# Working through substitutions in a minibinder against a response regulator domain

A leucine on one of the target's helices lies in the middle of this binding site, with aromatic residues beside it, an acidic patch to one side, arginines to the other and a proline-rich loop close by. The target is a response regulatory domain-containing protein from Bdellovibrionales bacterium GWA2_49_15, and the binder is a 67-residue helical minibinder. All structures and binding effects here are computed rather than measured, and they may be mistaken.

Target sequence: MAKLLFIDDDPDVHNLYGSFLRRRLHCQNISKYNRNSVTACENGPQAMALLKENPNFDLIVCDYCIPLKNGGDVWKYVRAHNPEIPFVLFTSQSLEELPEFDASFHGAGNVWLKKPAPPEKLLQIINSLLSEKTTSIFMS

Starting binder: MSKKSIRRRLKRIKRMLKHLSGATARHVRTILRYVGRYAEAGEMPEEKLDDFIDYIFEIIEEDLKKQ

Here is the predicted structure of the unmutated complex.
């Protein structure tokens, strides 16, 4: 079962990408007894609370421009507390404008995906990252 | 591929909305609104727009099969 945390304050993003991922990840049936889940949240503090309560998320998709604490603050929290969780920065901002996402982001198997992106592109990235995580565990 | 092909497919989508279930029609309108915001900002390349349109047709086909 893949547990995704999707952090974005735009309800249209959750409607579009969240619905797509729930449909497509479920249809792929990664495990016959597991249900893939997409947990939606809309701000940085909410995301941090969810990560603290449920440290077993398999992947994070996070926008940069979210209320209260931005995607950079979420990234710093993940790096400090859950560094094994792949992080997808899904934002309309260019990565070069976001100093929080330095060499430590690039060297850890994280991905920047610039909005807008077709939902299939996001799915391909998520599947690749989830596959690499599984392969790394078994091969090491 | 071409601007003419994109316009033709969008026109077809708009004609099909009246044949969809209410939930599916709302979902398609959400996608169109999202895509439109980026297109108005000049941030929607034609190849990306084609991919969004492909997804919309997938949703429409699934809805029509259920009817």
């Amino acid at each position: 079962m893949a547990k995704l945390l999707f952090i974005d304050d735009d309800p249209d993003v959750h409607n579009l990408y969240g619905s797509f991922l729930r449909r497509r990840l479920h249809c792929q049936n990664i495990s016959k007894y597991n249900r893939n889940s997409v947990t939606a949240c809309e701000n940085g503090p909410q995301a941090m609370a969810l990560l603290k309560e449920n440290p077993n998320f398999d992947l994070i998709v996070c926008d940069y421009c979210i209320p209260l604490k931005n995607g950079g603050d979420v990234w710093k929290y993940v790096r400090a507390h859950n560094p094994e969780i792949p992080f997808v920065l899904f934002t309309s901002q260019s990565l070069e404008e976001l100093p929080e996402f330095d060499a430590s982001f690039h060297g850890a198997g994280n991905v920047w995906l610039k909005k807008p992106a077709p939902p299939e592109k996001l799915l391909q990235i998520i599947n690749s990252l989830l596959s690499e995580k599984t392969t790394s565990i078994f091969m090491s | 591929m071409s601007k003419k092909s994109i316009r033709r497919r969008l026109k077809r989508i708009k004609r099909m909305l009246k044949h969809l279930s209410g939930a599916t029609a709302r979902h398609v309108r959400t996608i169109l609104r999202y895509v439109g915001r980026y297109a108005e900002a000049g941030e929607m390349p034609e190849e990306k727009l084609d991919d969004f349109i492909d997804y919309i047709f997938e949703i429409i086909e699934e809805d029509l099969k259920k009817q």

The binder's second helix lies along target residues D10 to Y17, including that leucine, L16. Its third helix spans the target's P116 to P119 loop and reaches F20, R23 and R24. Each mutant is built on, and compared with, the best design so far, called the template. Substitutions always refer to the binder.

## T30S

T30, on the second helix, rests against target D12 and N15. The predicted binding call for T30S is a large improvement over the template.

Serine hydrogen-bonds to both residues and still packs on N15, while binder R33, Y34 and F52 gain packing elsewhere. Removing a methyl group probably lets the hydroxyl reach its polar partners and the helix settle closer. T30S is carried forward.

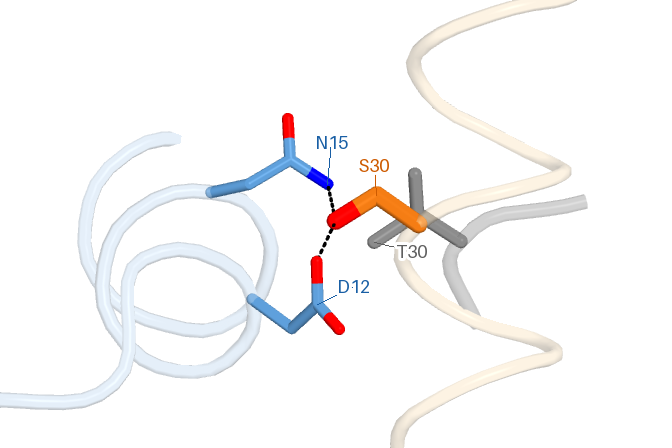
T30S beside target D12 and N15, with the old side chain in gray, the new one in orange and target residues in blue. Each close-up shows one of several predicted models, with close polar atoms joined by dashes; only those that persist from model to model count as bonds in the text.

## I31R

Next along the helix, I31 packs on target L16. I31R yields a binder predicted to grip the target far less firmly than the template does.

No reliable bound arrangement emerges. A long, charged side chain likely cannot be accommodated against the leucine, so I31 stays.

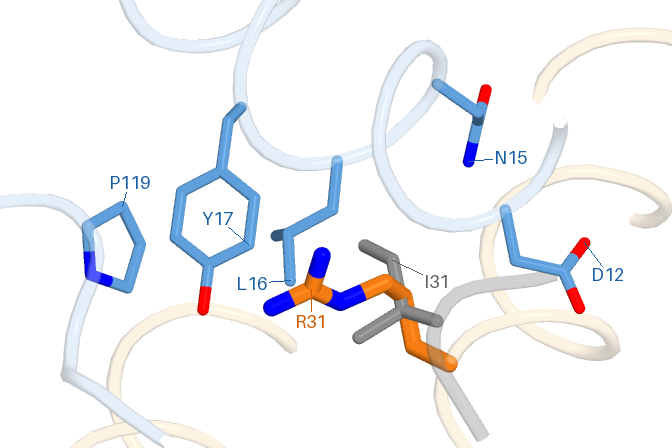
I31R laid onto the template's pose, with target D12, N15, L16, Y17 and P119.

## R26T/D51P

R26, on the second helix, makes no lasting target contact, and D51, on the third, leans on target P118. Swapped into the template, R26T/D51P boosts predicted binding.

T26 also stays clear of the target, while P51 keeps the P118 contact. Binder Y55 gains a hydrogen bond to target S19, though R33, K48 and F52 lose some packing. Proline may suit the nonpolar P118 ring better than a carboxylate does, but neither substitution is tested alone. Both join the template.

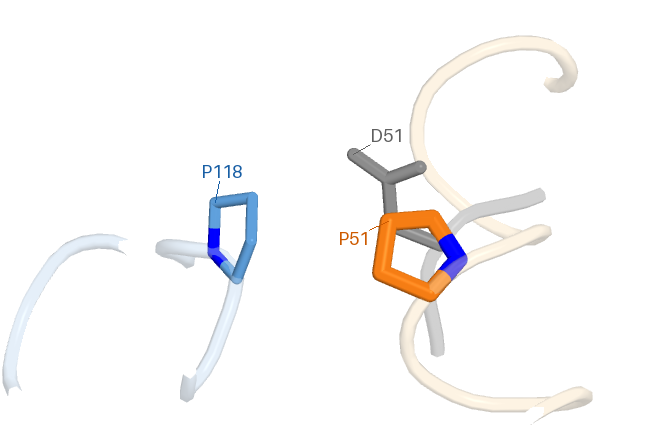
D51P next to target P118.

## H27I

In the current template, H27 on the second helix packs on target N15 and hydrogen-bonds to S19. In silico, H27I should raise affinity for the target.

Isoleucine gives up the hydrogen bond but keeps the packing. Binder S30 and R33 now pack on target D12, and I59 on R23, suggesting that a closer overall fit outweighs the lost bond. H27I is kept.

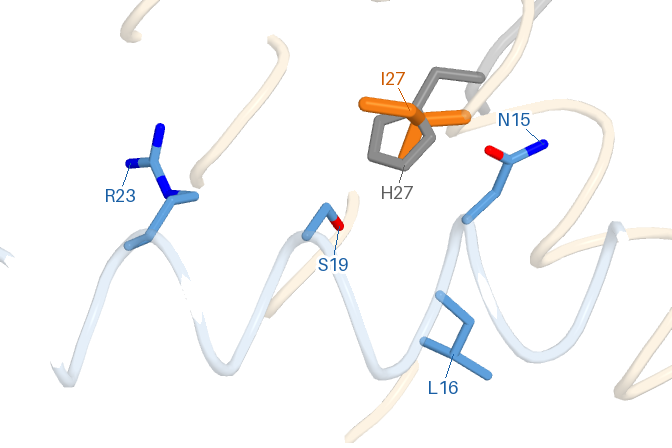
H27I with target N15, L16, S19 and R23.

## H19R/E47A

Neither H19 on the first helix nor E47 on the third touches the target consistently. For H19R/E47A, the computed binding is about level with the template's.

The new residues form no steady contacts either, which probably explains why the shift in charge matters so little. Neither is adopted.

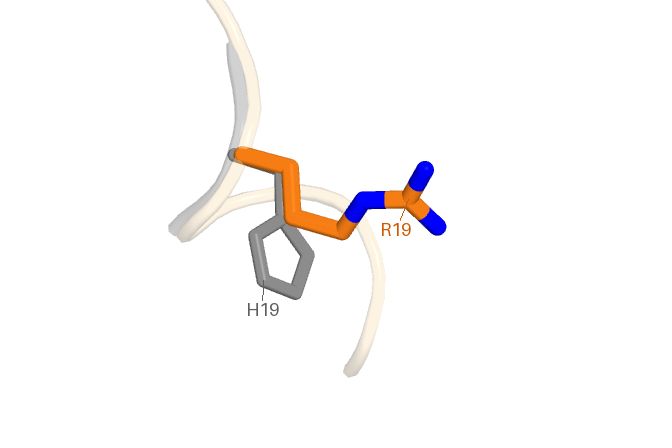
H19R, with no target residue near enough to draw.

## I59V

I59, on the third helix, packs against target R23. I59V gives a binder expected to hold the target about as firmly as the template does.

The shorter valine only grazes R23, so this contact seems to contribute little. The template keeps I59.

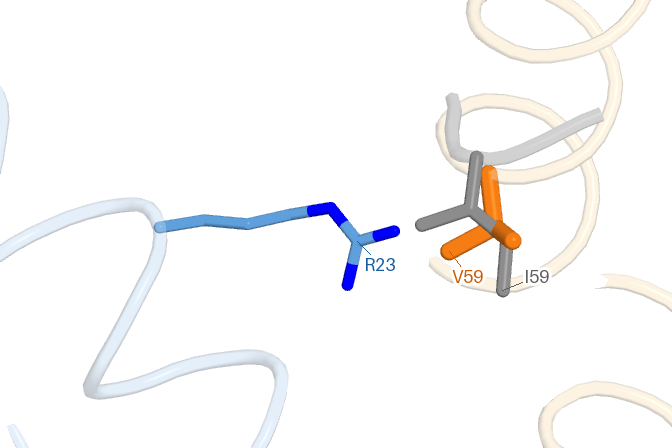
I59V beside target R23.

## E62D

E62, farther along the third helix, starts out in a salt bridge with target R23 but by now scarcely reaches it. Introducing E62D leaves predicted binding essentially unaltered.

Aspartate does form the salt bridge. An ion pair at the rim competes with water, which may be why it brings no gain. E62D is set aside.

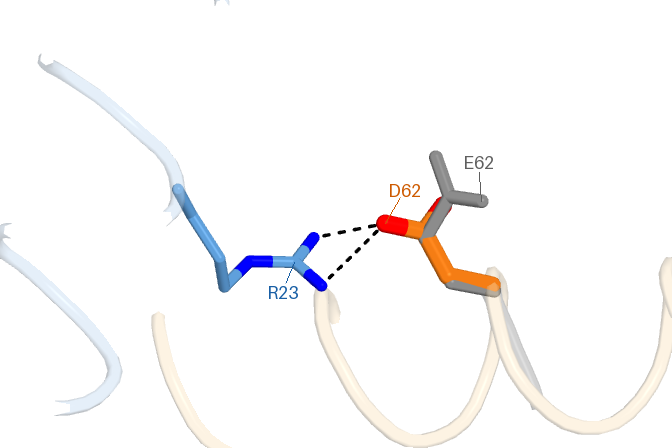
E62D beside target R23.

## I31T/I59V

I31 packs on target L16, and I59 on target R23. By calculation, I31T/I59V should have little effect on affinity.

Both smaller residues keep these contacts, and binder I27 adds packing on target S19. Threonine and valine are branched like isoleucine and plausibly fill enough of the same space. The template is unchanged.

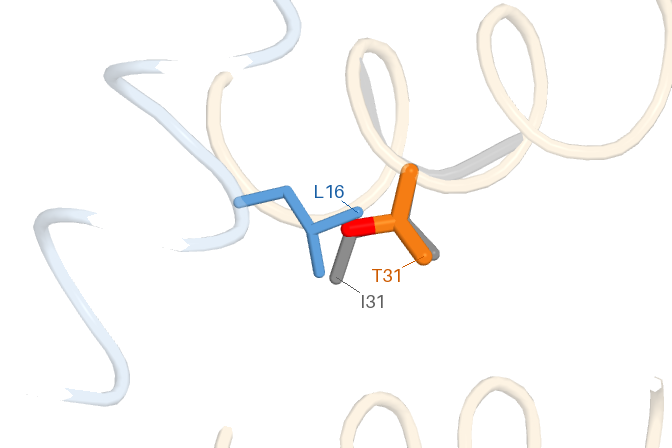
I31T against target L16.

## R33E/Y55D

R33, on the second helix, packs on target D12 and forms a salt bridge with it. Y55, on the third, packs on target L16, F20 and R23, and hydrogen-bonds to S19 and the F20 backbone. The prediction for R33E/Y55D is binding much weaker than the template's.

The mutant has no convincing docked position. E33 would face a like charge at D12, and D55 would replace a ring with a carboxylate on a largely nonpolar surface. Either could be responsible, and both are dropped.

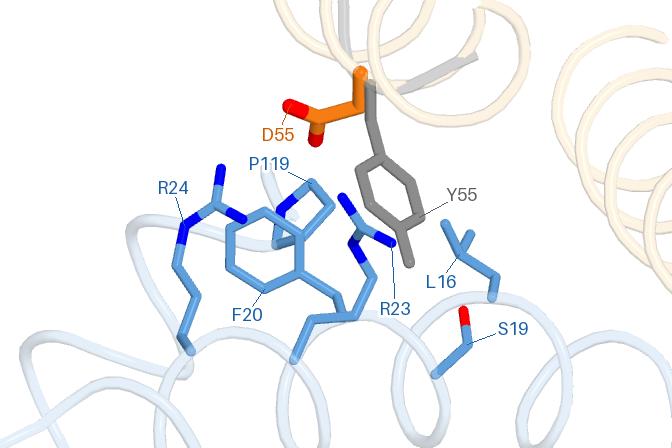
Y55D laid onto the template's pose, with target L16, S19, F20, R23, R24 and P119.

## P51H/Y55R

P51 sits on target P118, one turn from where Y55 covers L16, F20 and R23. P51H/Y55R produces a binder with a far looser modelled grip on the target.

H51 still packs on P118. R55 keeps F20 and forms a salt bridge with target E120, but it loses the tyrosine's other contacts and brings a positive charge near target R24. That makes Y55R the likelier cause, although the two are not separated. The pair is discarded.

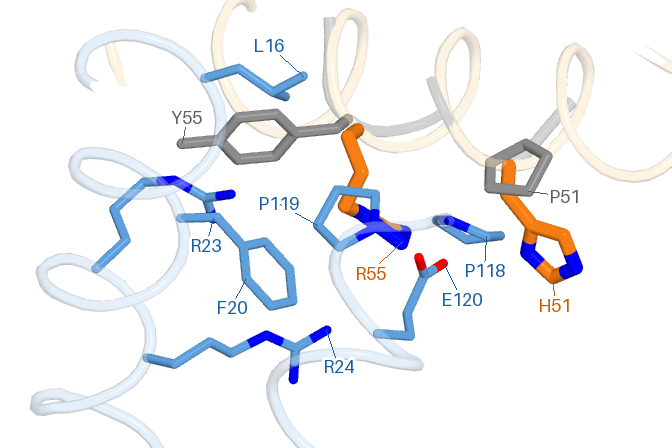
P51H/Y55R with target L16, F20, R23, R24, P118, P119 and E120.

## I53L

I53 lies on the third helix without a stable target contact. Placed in the template, I53L makes no appreciable difference to computed binding.

Leucine is similar in size and character and likewise stays off the interface. I53 remains.

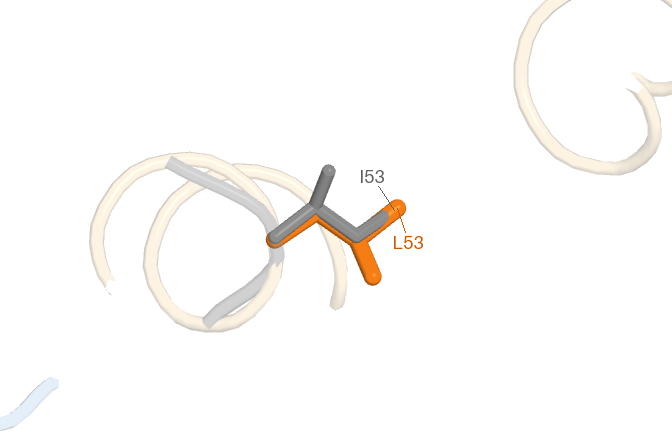
I53L, with no target residue within drawing range.

## S30R

S30 both packs on and hydrogen-bonds to target D12 and N15. In silico, S30R should lower affinity sharply.

No dependable complex is found. Arginine might seem a natural partner for D12, but this spot appears too tight for it, consistent with serine outperforming even threonine. S30 stays.

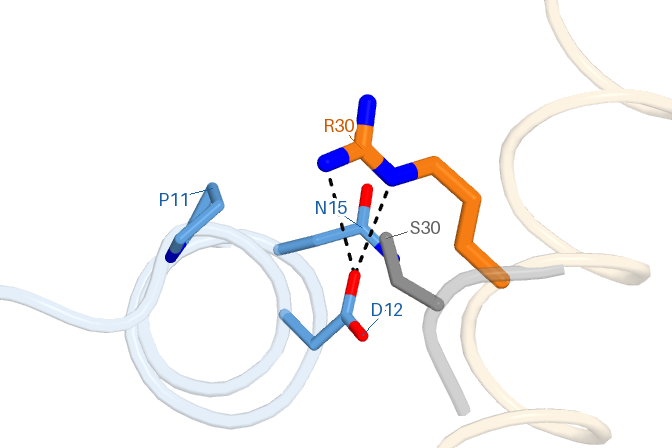
S30R with target P11, D12 and N15.

## I31T

This mutant changes only I31, the residue against target L16. The predicted call for I31T is roughly unchanged binding.

Threonine maintains the packing, and binder I27 again picks up target S19. Taken with I31R, this suggests that the position tolerates some polarity if the side chain is compact and uncharged. The template retains isoleucine.

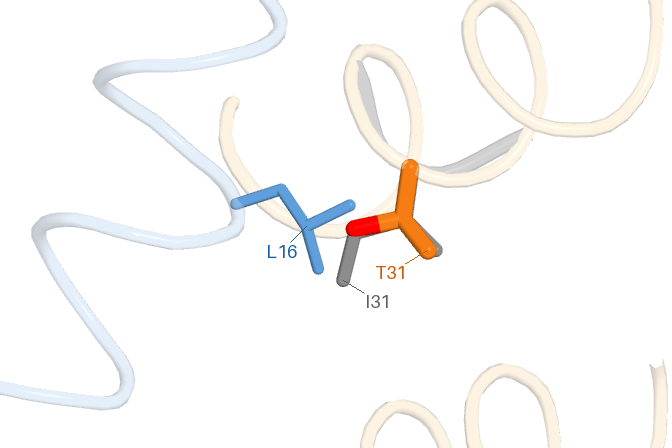
I31T on its own, next to target L16.

## Y55L/E58D

Y55 lies across target L16, S19, F20 and R23, while E58, a turn later, forms a salt bridge with target R24. Y55L/E58D yields a binder expected to grip less firmly than the template.

Leucine packs only on F20, aspartate no longer holds R24, and binder I59 loses its packing on R23. Both replacements seem too short to do the original jobs, though their shares of the loss are unknown. Neither is kept.

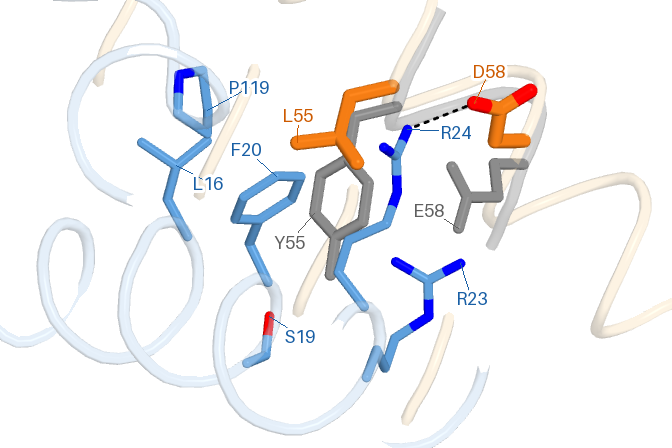
Y55L/E58D with target L16, S19, F20, R23, R24 and P119.

## K11R/Y34F

K11, on the first helix, has no persistent target contact. Y34, on the second, packs among target V13, L16, Y17 and P116 and hydrogen-bonds to Y17. Swapping in K11R/Y34F has little effect on predicted binding.

R11 stays off the interface, and F34 preserves the packing without the hydrogen bond. The ring therefore appears to matter more than its hydroxyl. The template stands.

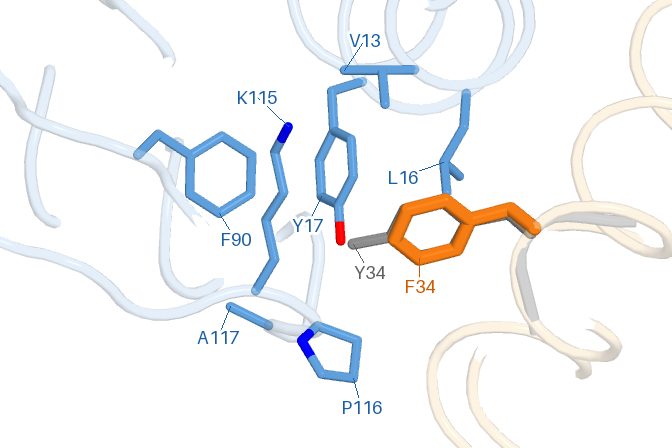
Y34F with target V13, L16, Y17, F90, K115, P116 and A117.

## I27E/Y38D

I27 packs on target N15, and Y38, farther along the second helix, on target K115 and P116. Computationally, I27E/Y38D should reduce affinity greatly.

E27 trades N15 for a salt bridge with target R23, D38 hardly meets P116, and binder Y34 loses its hydrogen bond to Y17. The new ion pair apparently cannot repay the lost packing, but the cost cannot be assigned to one substitution. Both are left out.

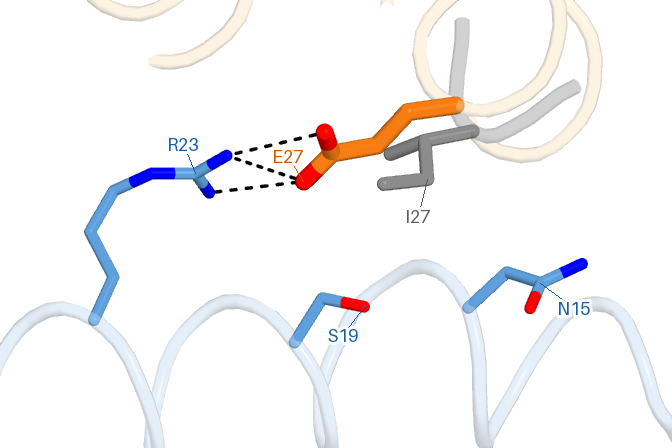
I27E with target N15, S19 and R23.

## Y55S

Here Y55 alone changes, the residue that packs on target L16, F20 and R23 and bonds to S19 and the F20 backbone. For Y55S, modelled binding is far weaker than the template's.

Serine merely brushes F20 and P119. This isolates the tyrosine's importance: a hydroxyl seems to be of little use without the ring that positions it and covers the surface. Y55 is retained.

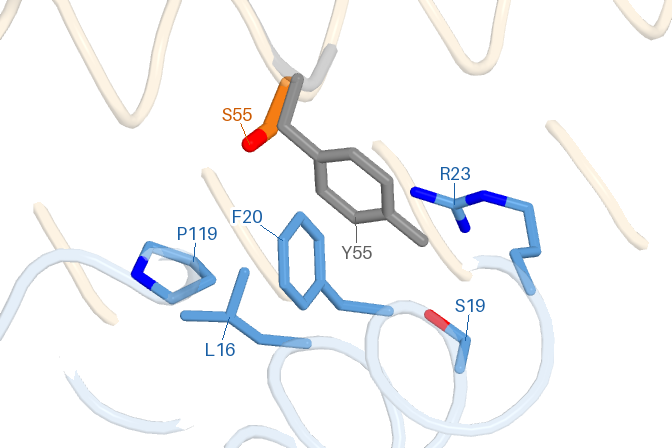
Y55S with target L16, S19, F20, R23 and P119.

## K11R

K11 has no regular partner on the target. On its own, K11R gives a binder predicted to grip about as firmly as the template.

Arginine preserves the charge and finds no partner either. The substitution is not carried forward.

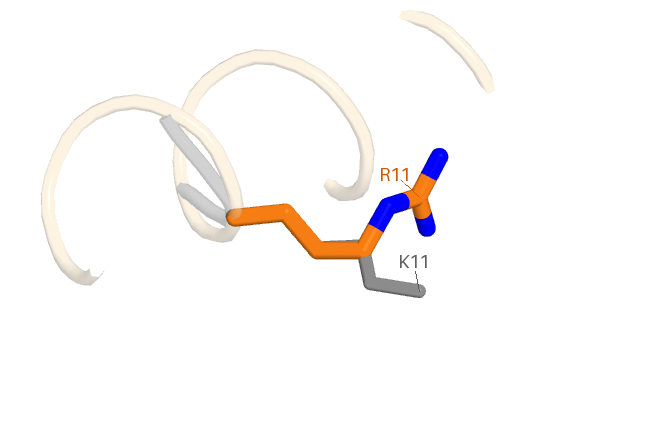
K11R, with no target residue close enough to show.

## Y55N/E58Y

Y55 spans target L16 to R23, and E58 pairs with target R24. Built into the template, Y55N/E58Y severely impairs predicted binding.

N55 packs on F20 and hydrogen-bonds to R23. Y58 packs on R23, but the R24 salt bridge is gone. A tyrosine one turn along apparently cannot stand in for Y55, though the lost charge may also count. The pair is not adopted.

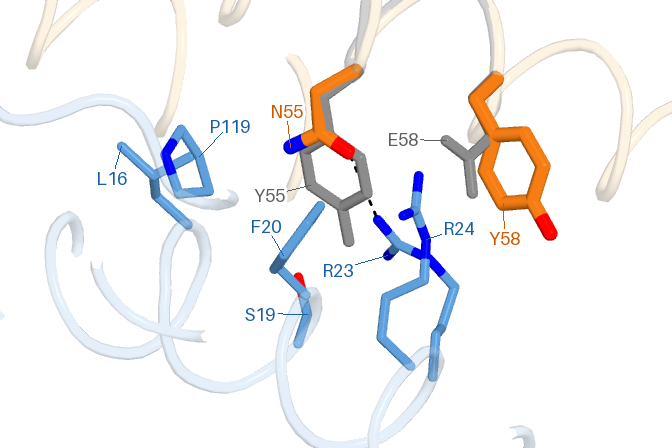
Y55N/E58Y with target L16, S19, F20, R23, R24 and P119.

## The resulting design

The best design carries R26T/H27I/T30S/D51P. It is predicted to bind far better than the starting binder, with a confidently modelled interface.

Final binder: MSKKSIRRRLKRIKRMLKHLSGATATIVRSILRYVGRYAEAGEMPEEKLDPFIDYIFEIIEEDLKKQ

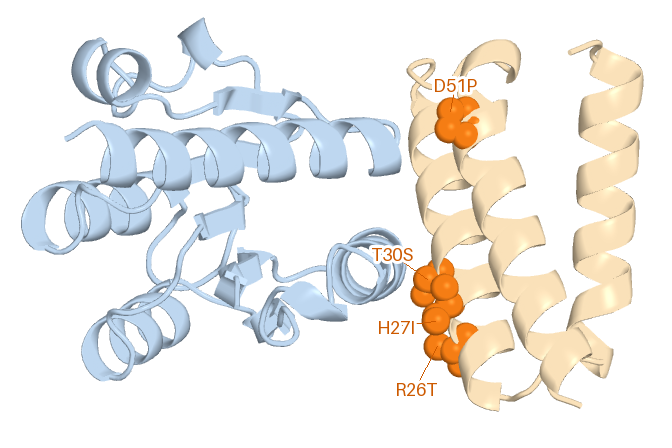
The final complex, with the target in pale blue, the binder in pale orange and side chains that differ from the start as orange spheres.

## What this target wants

The predictions favor a nonpolar center around target L16. Binder position 55 does best with tyrosine, which covers L16, F20 and R23 while making hydrogen bonds. Position 34 accepts tyrosine or phenylalanine, and position 31 a compact residue such as isoleucine or threonine. Y38, M44, P51 and F52 cover the target's proline-rich loop, though none is tested alone.

Near target D12 and N15, the predictions favor a small serine at position 30 and isoleucine at 27. Binder R33 and R37 complement the acidic patch, and E58 pairs with target R24, but their individual contributions remain unresolved. The changes tried at 11, 19, 47, 53, 59 and 62 make little difference.

The predictions argue against arginine at 30 or 31, against replacing Y55, and against trading close packing for an extra salt bridge.